# Fitting a minibinder to an archaeal exosome protein

The surface this binder covers is a set of β-strands with loops at their edges. It offers a small hydrophobic patch, several lysines and arginines nearby, and exposed backbone available for hydrogen bonds. It belongs to an exosome protein from Nitrososphaerota, and our 64-residue helical minibinder meets it mainly with helices 1 and 4.

The target: MPNHLQVTLEIITHATENEKLILQSIHEFFNIQEVEFSKQNLFGHFKNPILLSKVKLVKKNARDFVHKLVENIPKYQIEQLLNDIESHIDGSALFLRIGKQDILRKSITLQEKDVIRIKISTLVYRKNDVAKTYVNLLSPPASN

The starting binder: DEEDEEDEDFERALNFIQKNLSLFLETKNKKEFIEKLRKYAKEKGLDSITEKEDFEFLYEIFMQ

Computed backbone of the complex, before any changes:
């Protein structure tokens, strides 16, 4: 199993969005409390207000999150992800994006826009082992 | 330890962009934005955020 598994969720919320509803949906789905998120108020292009919310999960919490994530992403998207895993890897970390609107409807769907960013990282000593490590992490465990 | 260092480097990059937002707004595209950020990160030794995805996310925060 991966050593030092960590998961970071990062959410950009614009002024027109309801941040509390998004975090409530994350809590209901992943059992992550709103108080666990650090929040920063920023200004972006055109001086629009932006809220950046971030939480880091380690150990059992990280494993539970990944299990819940893989269990609920549509099978065809998991298959596409596993077939193209290297395009989601930067350095030694795996990056996934799930839809903010989808989670409000209790659905987990890989999306490219209007997303929650998910960074999954673990200790991998060899670069050649990075892709394999994440394929194993996202696949069902072999029967033991 | 490493996690604290990574968060600290990200925060320094975030604050740098916010304090110099007008300079980043002058960039013509994402590539120029990331290049400017990469140069700052290299200059300040922000080694834990040199990955492409972190620079791209910083662009998304401020420019999207």
């Amino acid at each position: 199993m991966p050593n030092h598994l960590q998961v970071t969720l990062e959410i950009i919320t614009h002024a027109t969005e309801n941040e509390k509803l998004i975090l409530q949906s994350i809590h209901e789905f992943f059992n992550i409390q709103e108080v666990e998120f650090s929040k920063q108020n920023l200004f972006g292009h055109f001086k629009n207000p932006i809220l950046l919310s971030k939480v880091k999960l380690v150990k059992k919490n990280a494993r539970d999150f990944v299990h819940k994530l893989v269990e609920n992403i549509p099978k065809y998207q998991i298959e596409q992800l596993l077939n193209d895993i290297e395009s989601h890897i930067d350095g030694s970390a795996l990056f996934l994006r799930i839809g903010k609107q989808d989670i409000l409807r209790k659905s987990i769907t890989l999306q490219e826009k209007d997303v929650i960013r998910i960074k999954i990282s673990t200790l991998v000593y060899r670069k050649n082992d990075v892709a394999k490590t994440y394929v194993n992490l996202l696949s069902p465990p072999a029967s033991n | 330890d490493e996690e604290d260092e990574e968060d600290e480097d990200f925060e320094r990059a975030l604050n740098f962009i916010q304090k110099n937002l007008s300079l980043f707004l002058e960039t013509k595209n994402k590539k120029e934005f990331i290049e400017k950020l990469r140069k700052y990160a290299k200059e300040k030794g922000l080694d834990s955020i040199t990955e492409k995805e972190d620079f791209e996310f910083l662009y998304e925060i401020f420019m999207q």

Every structure and every effect on binding described here comes from computation, with no experiment behind it. Each step mutates the parent sequence, meaning the best binder so far, and is compared with it.

## 1. F62Y

Binder F62, in helix 4, makes a backbone-to-backbone hydrogen bond with target H45. Should F62Y bind worse than the parent sequence?

No, the prediction is about the same. The tyrosine only grazes target L42, F43, H45 and I50, and the backbone bond is no longer seen. The added hydroxyl seems to find no useful partner, and we keep phenylalanine.

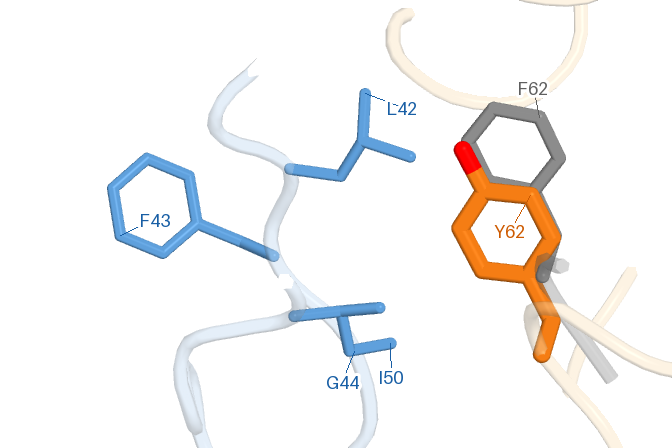
F62Y near target L42, F43, G44 and I50, with the old side chain in gray, the new one in orange and target residues in blue. In every panel, a dashed line is a polar contact in that particular model; only those that persist from model to model count as bonds in the text.

## 2. F10M, L14I and D54I

In binder helix 1, F10 brushes target E10, L52 and K54, while L14 rests on target L42. Binder D54, in helix 4, forms salt bridges with target R117 and K119. Do F10M, L14I and D54I together compromise recognition?

Yes, predicted recognition suffers badly, and the model cannot place the binder reliably. Putting a hydrocarbon where a carboxylate met positive charges is a plausible cause, but the three mutations cannot be separated. We discard them.

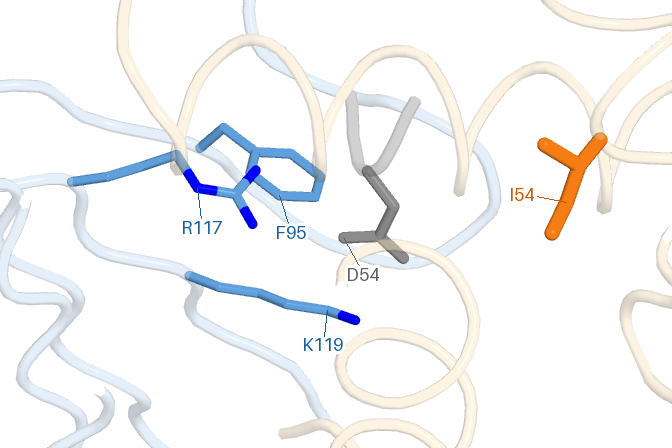
D54I beside target F95, R117 and K119, with the variant laid onto the parent's pose.

## 3. L25I, E60D and I61T

Binder L25, in helix 2, leans on target H45. In helix 4, E60 pairs with target R97, and I61 sits against target I12 and L52. Does the L25I, E60D, I61T variant lose affinity?

Yes, it is predicted to, so the parent stays. Binder I25 still meets target H45, but the shorter D60 loses its salt bridge, and T61 keeps only target I12. Reduced reach and hydrophobic cover may both matter, despite a new bridge from binder D4 to target K56.

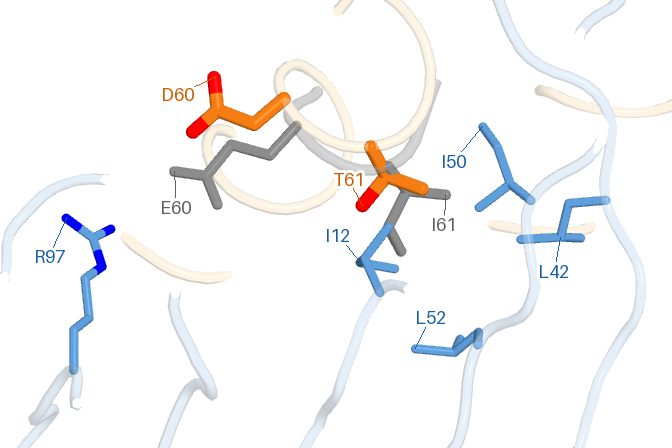
I61T and E60D with target I12, L42, I50, L52 and R97.

## 4. F10Y, K52R and I61E

Binder F10 lies at the fringe of the interface, K52 in helix 4 hydrogen-bonds to target D90 through backbone, and I61 covers target I12 and L52. Would F10Y, K52R and I61E make binding weaker or stronger?

Weaker, the model suggests, and no dependable binding pose emerges. Burying a glutamate against hydrophobic residues would be costly, which makes I61E a suspect, though it is not tested alone. None of the three is kept.

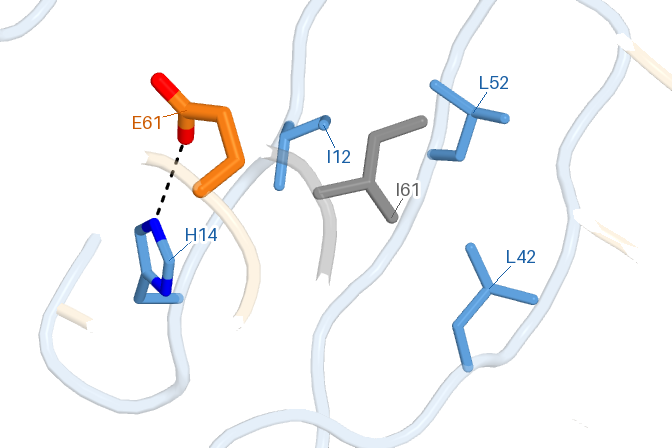
I61E near target I12, H14, L42 and L52.

## 5. I61Y

This time binder I61, the partner of target I12 and L52, changes by itself. What is the net effect of I61Y?

A large predicted loss, with the binder's placement again uncertain. A long, rigid ring probably cannot fit where the compact isoleucine does. Isoleucine stays.

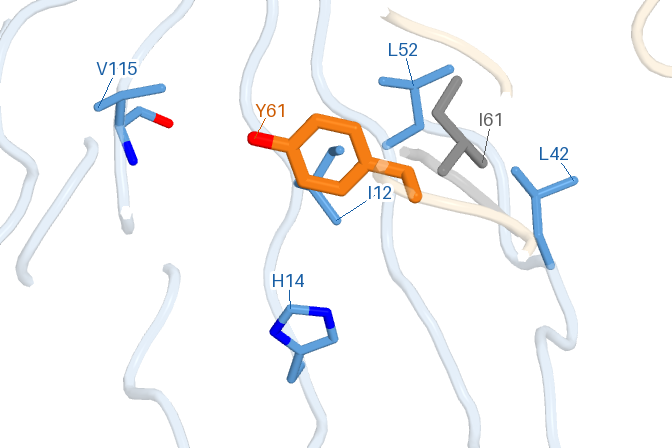
I61Y, laid onto the parent's pose, among target I12, H14, L42, L52 and V115.

## 6. E51L

Binder E51, in the loop before helix 4, makes only glancing contact with target D90. Should we expect E51L to bind worse than the parent?

No, we expect it to bind better. Leucine settles against target D90 and F95. The mutation removes a negative charge near an aspartate and gives an aromatic ring a hydrophobic neighbor, and either could help. E51L joins the parent sequence.

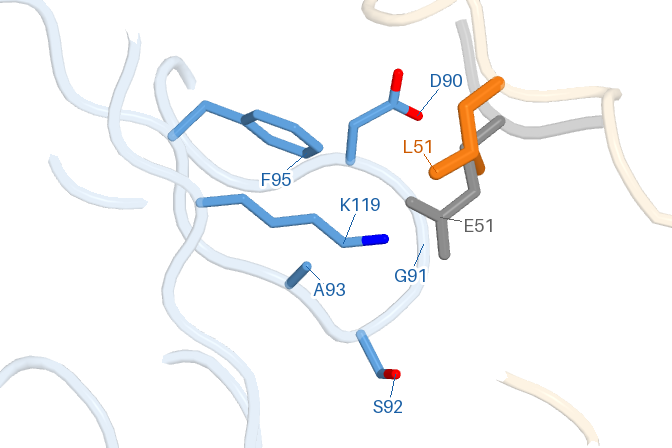
E51L beside target D90, G91, F95 and K119.

## 7. L14E, L51R and K52N

Binder L14 contacts target L42, the new L51 lies on target D90 and F95, and K52 has its backbone bond to target D90. Do L14E, L51R and K52N compromise recognition?

Yes, according to the model, and we drop them. Binder E14 trades its hydrophobic contact for a hydrogen bond to target Q40 and a salt bridge to target K54, while binder E11 loses its own bond to Q40. Binder R51 touches target D90, G91 and F95 but brings positive charge close to target K119. Binder N52 keeps the backbone bond. Lost packing and charge repulsion are both reasonable explanations.

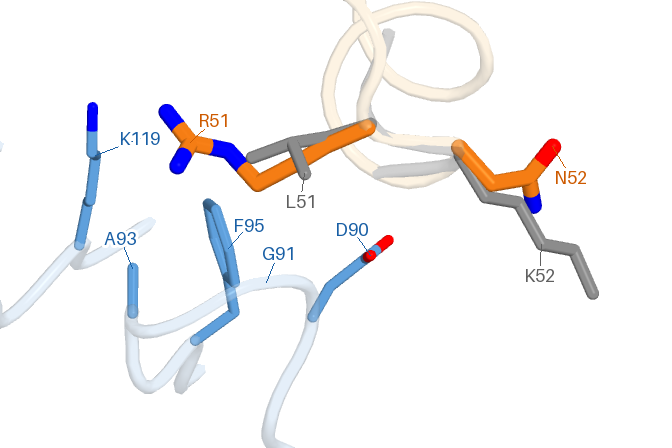
L51R and K52N with target D90, G91, A93, F95 and K119.

## 8. F10Y

In the current parent, binder F10 just skims target K54. Does F10Y alone lose affinity?

No, predicted affinity is preserved. The tyrosine lies against target E10 and hydrogen-bonds to it, while binder F57 loses contact with target L52, so the changes may offset each other. This hints that the other mutations caused the loss in step 4. We stay with F10.

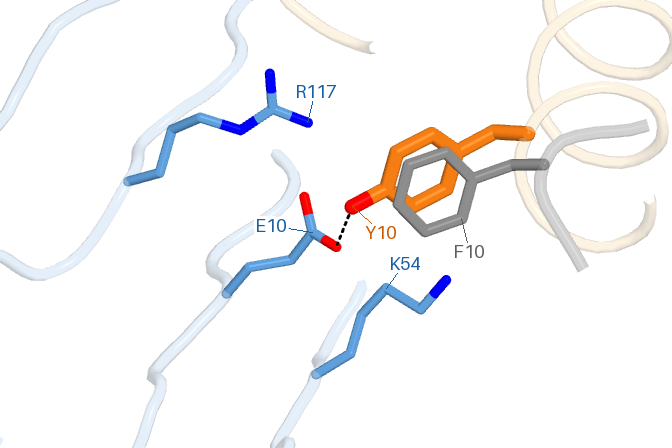
F10Y near target E10, K54 and R117.

## 9. E3D

Binder E3, near the start of helix 1, now forms a salt bridge with target K119. Would E3D bind more weakly or more strongly?

Probably neither, as the two are modelled to be roughly equal. Aspartate hydrogen-bonds to target Q6 instead. This end of the helix appears able to swap polar partners cheaply, and the parent is unchanged.

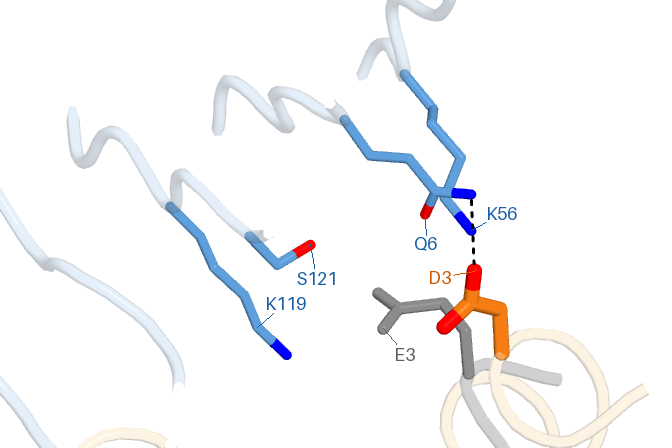
E3D with target Q6, K56, K119 and S121.

## 10. E11Q

Binder E11, in helix 1, hydrogen-bonds to target Q40 and forms a salt bridge with target K54. What does E11Q do to binding overall?

It brings a predicted gain. Glutamine keeps the bond to target Q40 without the salt bridge, and binder Q18 gains contact with target F43. An amide can both donate and accept hydrogen bonds and is easier to strip of water than a carboxylate, which may suit this spot. We carry E11Q forward.

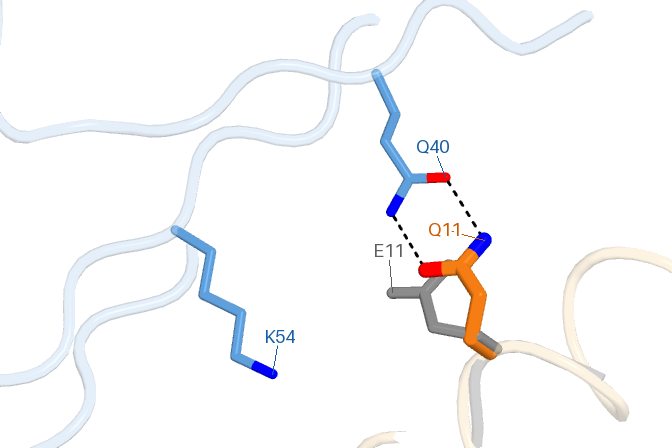
E11Q beside target Q40 and K54.

## 11. L25A, K52Q and D54E

Binder L25 touches target H45, K52 makes its backbone bond to target D90, and D54 currently pairs with target R117. Should L25A, K52Q and D54E bind worse than the parent?

No, the prediction is for better binding, and all three are kept. The longer binder E54 reaches both target R117 and K119, although it also approaches the like charge of target E10. Binder Q52 preserves the backbone bond. Binder A25 leaves target H45, which binder F62 now engages through packing and backbone hydrogen bonds. Some contacts fade, including binder E53's bridge to target R97. Better charge pairing and room around H45 may both contribute, but no single mutation can claim the gain.

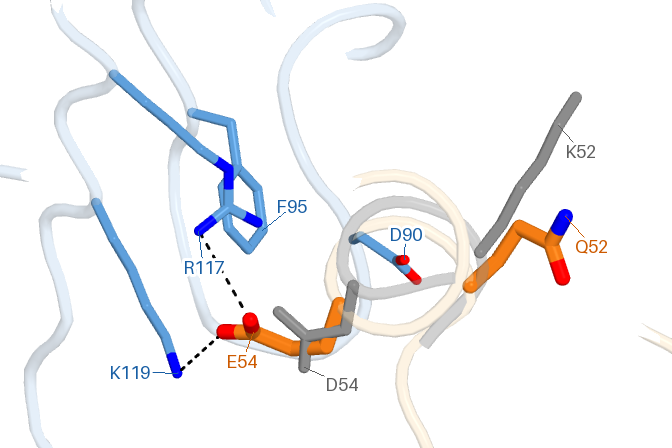
D54E and K52Q with target D90, F95, R117 and K119.

## 12. I61M

In this parent, binder I61 rests on target I12. Does I61M compromise recognition?

Yes, the computed result is worse, and I61 remains. Methionine reaches both target I12 and L52, but binder F62 loses a backbone bond to target H45, and binder Q64 lets go of target N48 and I50. The longer side chain may nudge the binder's C-terminus out of place. As with tyrosine, extra bulk seems a poor substitute for isoleucine's shape.

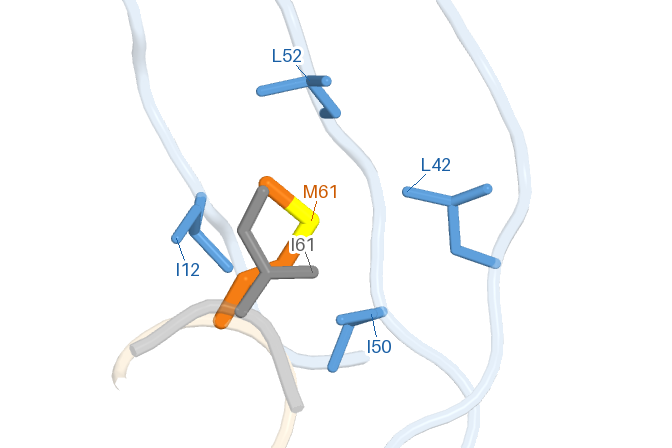
I61M among target I12, L42, I50 and L52.

## 13. E8I

Binder E8, in helix 1, has no lasting contact with the target. Does E8I lose affinity?

No, modelled affinity holds steady. Isoleucine finds no partner either. Elsewhere, binder L21 gains contact with target G44 and H45, while binder Q64 loses target I12 and H14. We leave E8 in place.

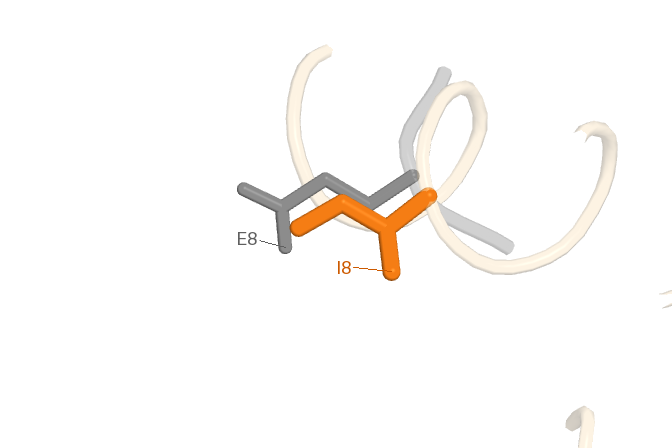
E8I, with no target residue close enough to draw.

## 14. K30Q

Binder K30, in helix 3, also makes no steady target contact. Would K30Q weaken or strengthen binding?

Neither, by this prediction, and it is not adopted. Glutamine stays clear of the target too. The same distant contacts shift as in step 13, suggesting that they reflect play in the model more than either mutation.

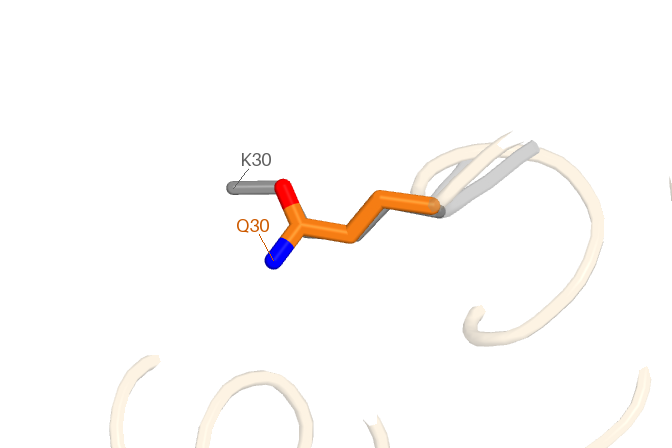
K30Q, with no target residue within drawing range.

## 15. I49S

Binder I49 sits in the loop before helix 4, without a regular partner on the target. What is the net effect of I49S?

A predicted loss, so we keep isoleucine. Serine only brushes target D90. Binder T50 gains contact with target G91, but binder L51 comes away from target D90 and F95, and binder F62 loses a backbone bond to target H45. Perhaps I49 supports the loop from within the binder, holding L51 in position.

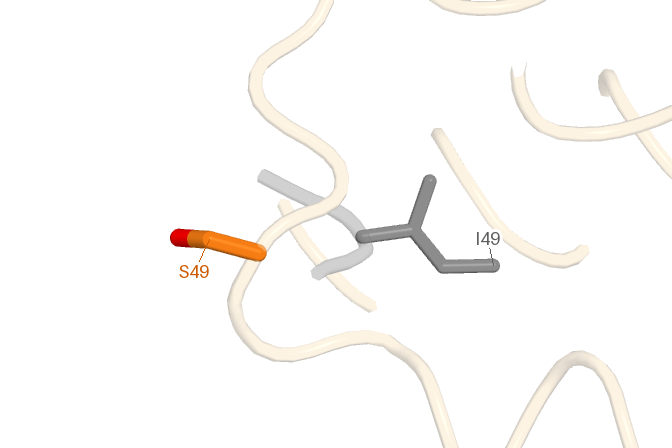
I49S, with the old binder laid onto the new pose and no target residue near enough to draw.

## 16. D4Q

Binder D4, early in helix 1, lightly touches target K56. Should D4Q bind worse than the parent?

No, it is expected to bind about as well. Glutamine makes no steady target contact, so the original touch probably adds little. The parent stands.

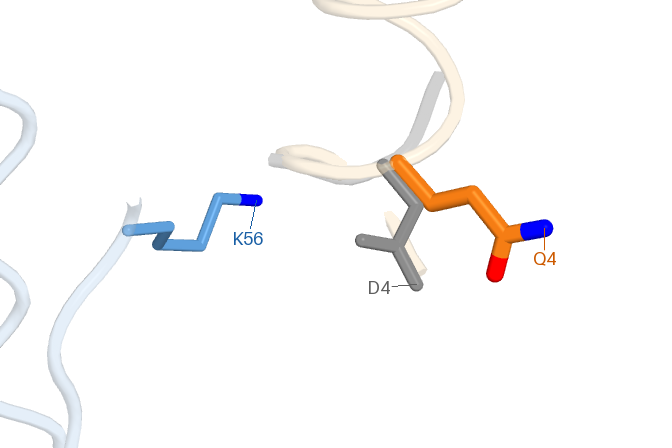
D4Q near target K56.

## What this target wants

The best design comes from step 11 and carries E11Q, L25A, E51L, K52Q and D54E. It is predicted to bind far better than the starting binder, with a confidently modelled interface.

Its sequence: DEEDEEDEDFQRALNFIQKNLSLFAETKNKKEFIEKLRKYAKEKGLDSITLQEEFEFLYEIFMQ

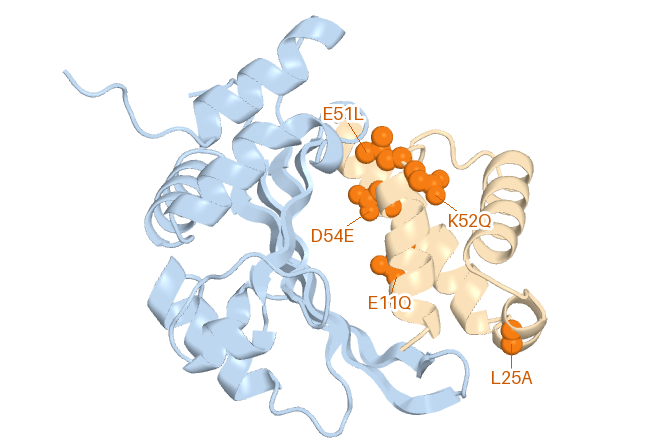
The final complex, with the target in pale blue, the binder in pale orange and side chains that differ from the start as orange spheres.

The predictions favor a closely fitted hydrophobic center. Binder F57 and I61 cover target I12, with F57 also reaching target L52, while binder L14 meets target L42. Isoleucine is preferred at position 61, where tyrosine and methionine each fare worse, as do combinations containing threonine or glutamate. At the loop, the model favors binder L51 against target D90 and F95, apparently supported by binder I49.

Around that center, acids meet the target's positive charges: binder D7 with target K54 and K56, binder E3, E6 and E54 with target K119, E54 also with target R117, and binder E60 with target R97. Facing target Q40, however, neutral glutamine is favored at binder position 11. Backbone hydrogen bonds secure the edges, from binder positions 52 and 53 to target D90 and from position 62 to target H45.

The predictions argue against extra bulk at binder position 61 and serine at 49. More tentatively, since these mutations come in groups, they discourage charges at 14 and 51, removing the acid at 54 and shortening it at 60. The substitutions tried at 3, 4, 8 and 30 make little predicted difference.